Client: My target is a bacterial NAD(P)-binding domain-containing protein: MKLTIIGSTGGSGRQLVAQALARGHEVTAFARNPDKIKIDHPAFRVVKGDVRDSAEVESAVEGQDAVMFSLGAPVRSKEKLRGHGTKTVIDAMVKQGVNRLVSLSALGCGDSEPLLPLKYKYLITPLALRGVYDDHELQEAHIRESGLEWIIVRAGALTNGGLTDSYWHGMRADGRRISAKISRADVADFMLKQLVDDRYIRRMPSISY

The starting design is a 77-residue minibinder: SLNMKKKYIKKVNLLDILKYIQEIFEDMIKEDPEEAKEQFDDFERVLFALVADSEKHRKQAKAFVKKMKKKIEKALQ

Co-folded model of the target and the binder:
Amino acid sequence: MKLTIIGSTGGSGRQLVAQALARGHEVTAFARNPDKIKIDHPAFRVVKGDVRDSAEVESAVEGQDAVMFSLGAPVRSKEKLRGHGTKTVIDAMVKQGVNRLVSLSALGCGDSEPLLPLKYKYLITPLALRGVYDDHELQEAHIRESGLEWIIVRAGALTNGGLTDSYWHGMRADGRRISAKISRADVADFMLKQLVDDRYIRRMPSISY
Amino acid sequence: SLNMKKKYIKKVNLLDILKYIQEIFEDMIKEDPEEAKEQFDDFERVLFALVADSEKHRKQAKAFVKKMKKKIEKALQ
């Protein structure tokens, strides 16, 4: 497939680019600072741009089969970069006739809040991640309103562990205890599987160990 | 509620929680040290409100804040 990856210089985005190329996809990486990407591959190209610039995003999405959005780090959450950038991406996708969106969000957003261990709910999130969650809530709201073939992936706290293919995914707690942690490699694996698996279209699965 | 959060913090190992928060701020410092500083100042205020009733927790919080402010200052240079 021809993929545009937004947030390609972050930890999850780098995993997405590497794994997408290894699976035979054509990858357009969209980044503000593309010089950080050191990949020499015939199916790979880089587009410099700002996710808030409509013309730049439209150009990057044109002719693509799907868009992957992976701005999941706690950076620039006060300006709601993820939420506003997501709106720009959705508008560009509609204009260009691109319908599949796989977007990274956070476990604990919306109706996944009961899945959060109490230490996150009472301490970690309100102390350190409130802005990140507010930004992801705006991001999710725009996606739900879009009418695209979207999947919202609600990942636990990101780690630098390897690709295990051994993680829980789903939408209901069922009293299950989860770590609320997941490796960036396993997030990328799950997100890429959503390109061809229709199980979670217009759903918001959580992933965690 | 604030009372539930204060009650919960008395039951937990604060150092374990601060370890996770350190990881979050280290990622933020790497990406944008100015935003990291701003968000850490907010975090500091809320943290000390939550630990006000425990000398042990205030001591742990002071040590953590001193360490992290040093990391942020280095990144801003």

What does the site look like?

Consultant: The target offers a helical, largely hydrophobic patch that includes Tyr122, Leu123, Ile124, Leu127 and Ala128. The binder covers it with Tyr8 and Ile9 from helix 1, Ile17 and Ile21 from helix 2, and Phe43, Val46 and Leu50 from helix 3. Binder Met28, Glu31 and Glu35 meet a target loop around Val75, while binder Asp27 and Glu38 form salt bridges with target Arg184 and Lys78, respectively. All structures and effects on binding here are computed, not measured.

Client: What does changing isoleucine 9 to leucine in helix 1 do?

Consultant: Predicted affinity is much higher, and this variant becomes the parent, the design on which further changes are made. Either side chain rests against target Leu123, but binder Met4 now reaches target Tyr122, and binder Lys5 reaches target Pro126. Moving the side chain's branch away from the backbone may help helix 1 settle against the patch.

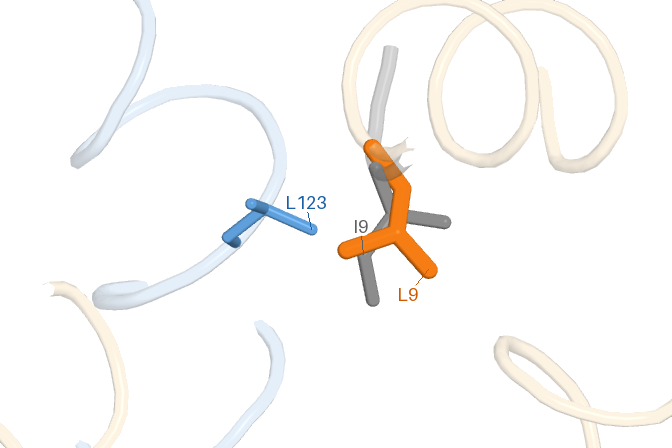
Isoleucine 9 to leucine beside target Leu123, with the old side chain gray, the new one orange and the target blue. The close-ups each come from a single predicted structure, whose polar contacts are dashed; the text goes by what most predictions agree on, which may be fewer bonds.

Client: And valine 46 to lysine, in helix 3?

Consultant: That gives higher predicted affinity, so it is carried forward. Lys46 keeps valine's contact with target Leu127 and adds a hydrogen bond to the backbone of target Pro126. Lysine plausibly suits this spot because its carbon chain can pack while its amino group reaches a carbonyl.

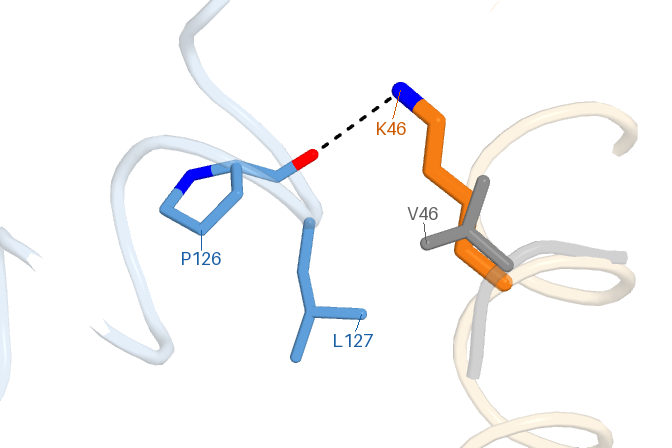
Valine 46 to lysine, with target Pro126 and Leu127.

Client: What about glutamate 31 to aspartate, in helix 2?

Consultant: Predicted affinity is about the same, and the parent stays. The shorter acid still lies against target Val75, suggesting that the extra reach is unnecessary.

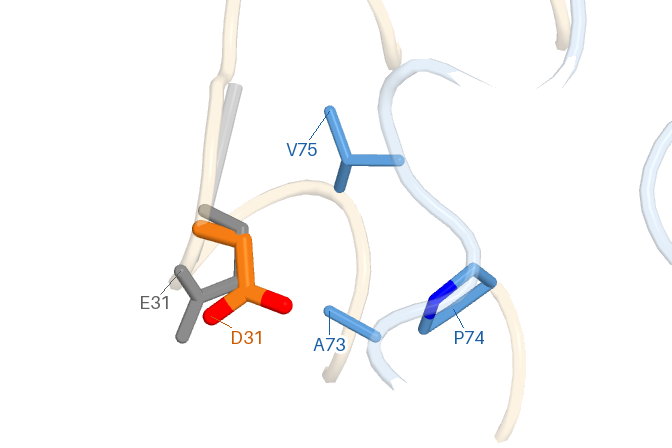
Glutamate 31 to aspartate, with target Ala73, Pro74 and Val75.

Client: How does leucine 50 to aspartate fare in helix 3?

Consultant: It makes little difference to predicted affinity, so Leu50 remains. Leucine touches target Leu123, whereas aspartate has no stable partner on the target. Binder Leu9 and Val12 pick up contacts with that same target residue, which may compensate.

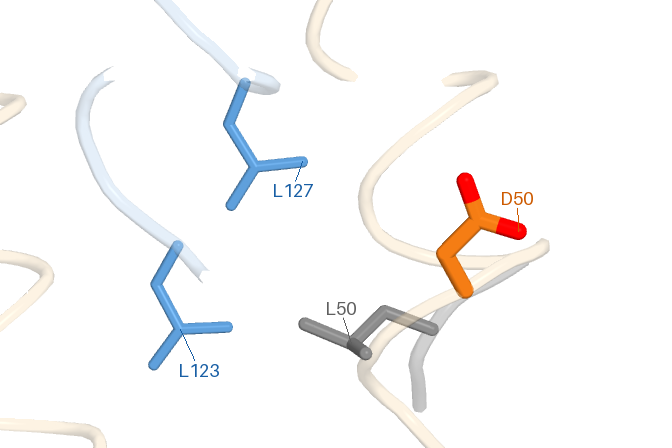
Leucine 50 to aspartate, with target Leu123 and Leu127.

Client: What happens with phenylalanine 43 to tyrosine, on the same helix?

Consultant: Predicted affinity is much lower than the parent's. The ring still meets target Leu127, but hydrogen bonds shift elsewhere: binder Tyr20 loses its bond to target Lys119, and binder Glu31 replaces Glu35 in bonding to the target loop's backbone. The added hydroxyl may be hard to accommodate in nonpolar surroundings, disturbing the wider fit.

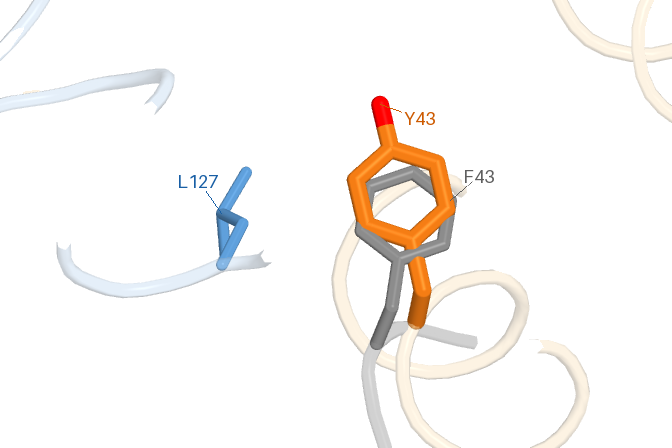
Phenylalanine 43 to tyrosine, with target Leu127.

Client: And phenylalanine 43 to isoleucine?

Consultant: This variant has lower predicted affinity, so Phe43 stays. Isoleucine contacts target Ala128 instead of Leu127, and binder Tyr20 loses its packing against target Lys119 and Lys181. Taken with tyrosine, this suggests that the position needs phenylalanine's shape as well as its nonpolar character.

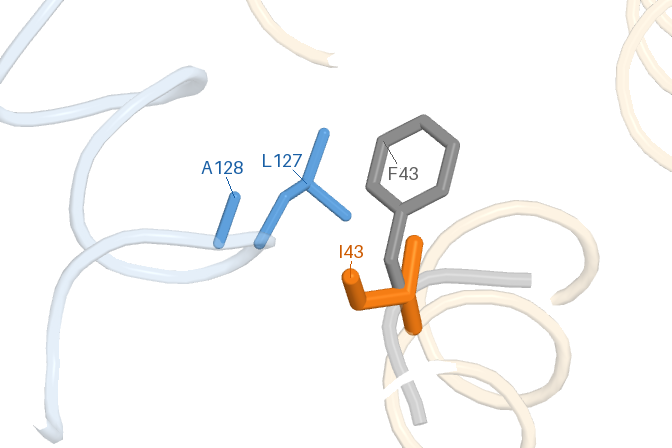
Phenylalanine 43 to isoleucine, with target Leu127 and Ala128.

Client: What about leucine 47 to phenylalanine, a turn further along?

Consultant: Predicted affinity is essentially unchanged, and the parent stands. Leucine only grazes target Leu127, while the ring sits against it. However, binder Ile21 loses contact with target Leu127 and Ala128, so the extra bulk seems to trade one contact for others.

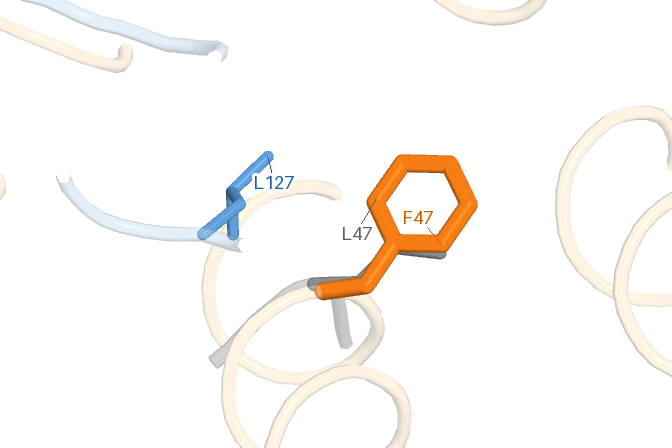
Leucine 47 to phenylalanine, with target Leu127.

Client: How about aspartate 32 to asparagine, in the loop between binder helices 2 and 3?

Consultant: There is no appreciable shift in predicted affinity, and Asp32 is retained. Aspartate rests on target Val75, which asparagine merely brushes. Neither that contact nor the negative charge appears essential.

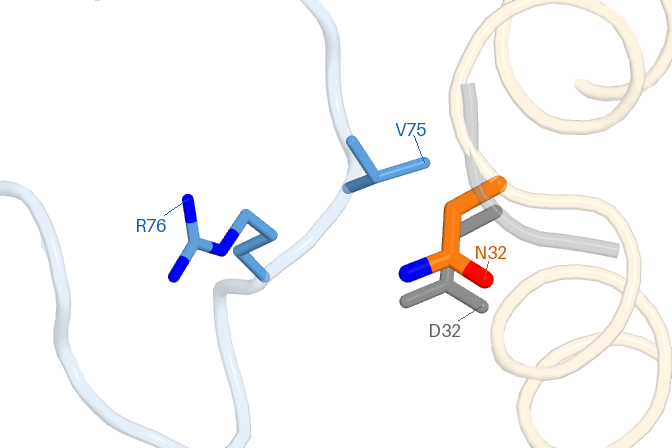
Aspartate 32 to asparagine, with target Val75 and Arg76.

Client: Suppose aspartate 32 to tryptophan comes with glutamate 35 to glutamine, in helix 3?

Consultant: Together they give lower predicted affinity, and neither is kept. Trp32 contacts target Gly72, Ala73 and Pro74 in place of Val75. Gln35 also moves to target Pro74, giving up Val75 and the hydrogen bond to Arg76's backbone, while binder Met28 loses its hold on Pro74. This rearrangement along the target loop may be the cost, but it cannot be assigned to either change alone.

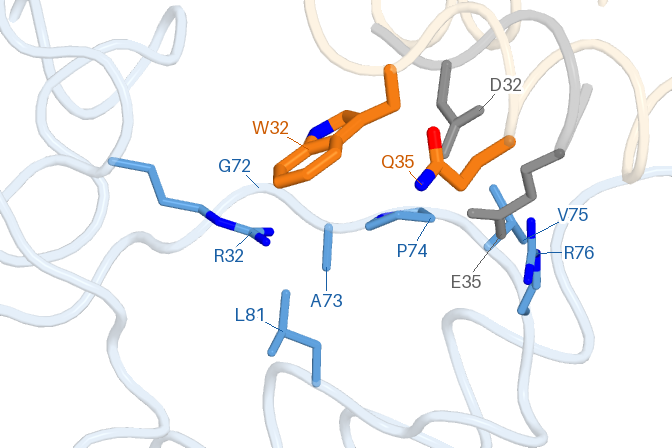
Aspartate 32 to tryptophan and glutamate 35 to glutamine, with target residues including Gly72 through Arg76.

Client: What does leucine 47 to glutamate do in helix 3?

Consultant: Predicted affinity is far lower, so Leu47 stays. Glutamate makes fuller contact with target Leu127, but binder Lys5 loses target Pro126 and binder Leu50 loses target Leu123. Since phenylalanine is tolerated here, the likely problem is a charge partly shielded from water among hydrophobic groups.

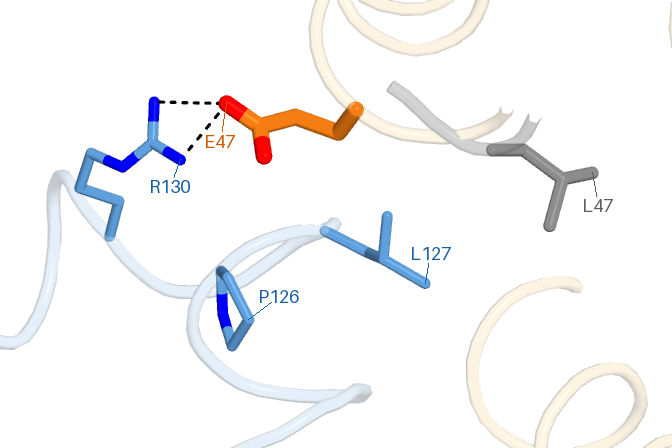
Leucine 47 to glutamate, with the old binder overlaid on the new pose beside target Pro126, Leu127 and Arg130.

Client: And methionine 28 to tyrosine, in helix 2?

Consultant: The variant is about level with the parent in predicted affinity and is set aside. Tyrosine keeps target Pro74, exchanges Val75 for Val132, and hydrogen-bonds to the backbone of target Ala128. Binder Glu35 also stops packing against target Val75, so gains and losses may cancel.

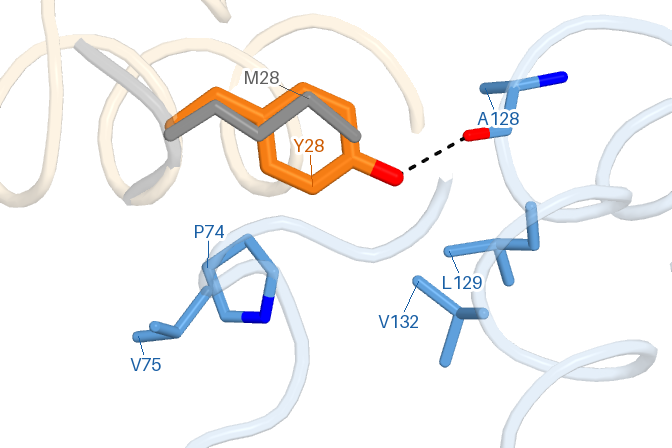
Methionine 28 to tyrosine, with target Pro74, Val75, Ala128 and Val132.

Client: What comes of isoleucine 21 to asparagine, also in helix 2?

Consultant: Much lower predicted affinity, so the parent is kept. Isoleucine nestles against target Ile124, Leu127 and Ala128, whereas asparagine hardly reaches the latter two. Binder Tyr8 also loses its hydrogen bond to the backbone of target Lys119. A small polar amide is probably a poor filler for this greasy space.

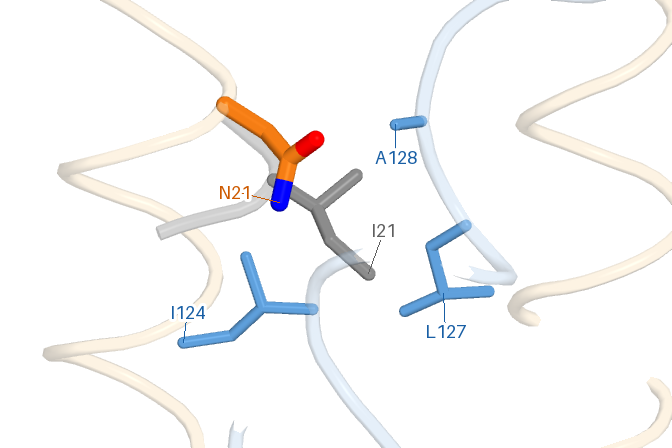
Isoleucine 21 to asparagine, with target Ile124, Leu127 and Ala128.

Client: How does glutamine 39 to leucine fare in helix 3?

Consultant: Predicted affinity holds roughly steady, and Gln39 remains. Glutamine skims target Pro74, Ser77 and Ala128, and leucine skims only Pro74. The added hydrophobic surface apparently finds little to cover.

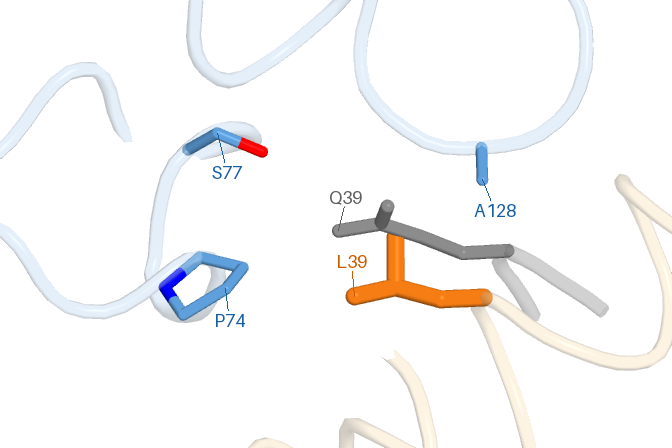
Glutamine 39 to leucine, with target Pro74, Ser77 and Ala128.

Client: What about lysine 5 to methionine with tyrosine 8 to glutamate, both in helix 1?

Consultant: The pair leaves predicted affinity about where it is and is not adopted. Met5 adds target Leu127 to lysine's contact with Pro126. Glu8 preserves tyrosine's contacts with target Leu118, Lys119, Tyr122 and Leu123, including the backbone hydrogen bond. Meanwhile, binder Tyr20 leaves target Lys119 and Lys181 for Ala157. The changes could each be neutral or could offset one another.

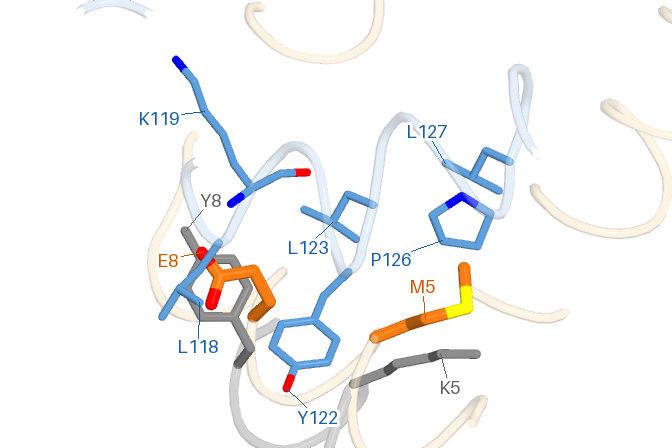
Lysine 5 to methionine and tyrosine 8 to glutamate, with target Leu118, Lys119, Tyr122, Leu123, Pro126 and Leu127.

Client: And lysine 5 to methionine with glutamate 35 to aspartate?

Consultant: Predicted affinity is higher, making this variant the parent. Met5 spans target Leu123, Pro126 and Leu127, where lysine meets only Pro126. Asp35 retains glutamate's contacts with target Val75 and Arg76, backbone hydrogen bond included. Broader nonpolar packing could help, as could a shorter acid with less flexibility to lose on binding, but no variant isolates either change.

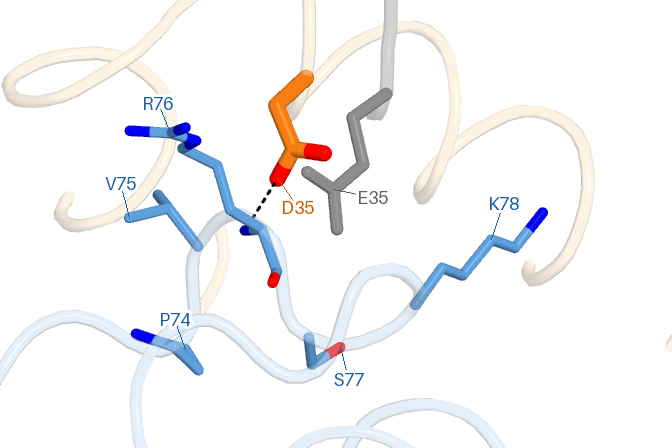
Glutamate 35 to aspartate, with target Pro74 through Lys78.

Client: What does isoleucine 21 to tryptophan do in helix 2?

Consultant: It gives far lower predicted affinity, so Ile21 stays. Tryptophan keeps target Ile124 and Leu127 and adds Ala128 and Leu129. Yet binder Met28, Glu31 and Asp32 lose contacts with the target loop, and binder Lys30 comes near the like-charged target Arg14. The large ring may push the binder out of position. Alongside asparagine, this suggests that both size and polarity matter here.

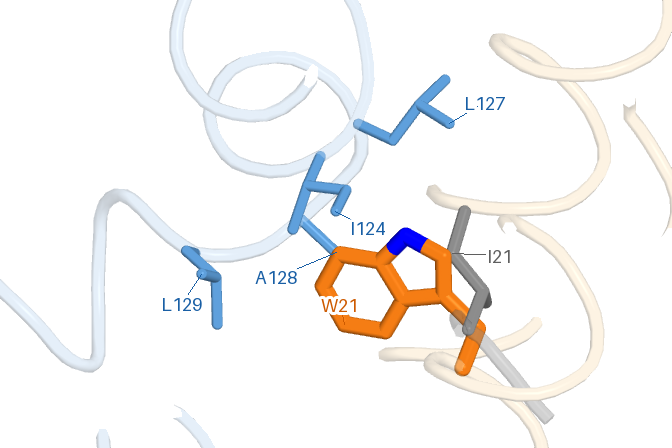
Isoleucine 21 to tryptophan, with target Ile124, Leu127, Ala128 and Leu129.

Client: Which design comes out best overall?

Consultant: The one combining isoleucine 9 to leucine, valine 46 to lysine, lysine 5 to methionine and glutamate 35 to aspartate. Its predicted affinity is much higher than the starting design's, and its interface is modelled with confidence.

Its sequence is: SLNMMKKYLKKVNLLDILKYIQEIFEDMIKEDPEDAKEQFDDFERKLFALVADSEKHRKQAKAFVKKMKKKIEKALQ

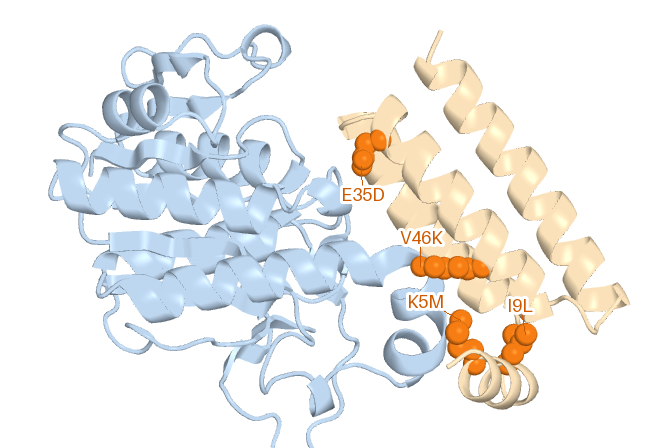
The whole final complex, with the target pale blue, the binder pale orange and side chains that differ from the start as orange spheres.

Client: So what does this target want from a binder?

Consultant: The predictions favor well-fitted nonpolar side chains over target Leu123, Ile124 and Leu127, especially a medium-sized isoleucine at binder position 21 and a plain phenyl ring at 43. Around them, they favor leucine at 9 and a lysine at 46 that reaches the target backbone. Methionine at 5 and aspartate at 35 are favored as a pair. The best model also keeps binder Tyr8 and Tyr20 against target Lys119, and the salt bridges from binder Asp27 and Glu38.

Binder positions 28, 31, 32, 39 and 50 tolerate the single changes described, without predicted gain. The predictions argue against a small polar or very bulky residue at 21, adding a hydroxyl or removing the ring at 43, an acid at 47, and tryptophan at 32 combined with glutamine at 35. They favor a fit that holds the hydrophobic patch and the Val75 loop together over extra contacts at any one position.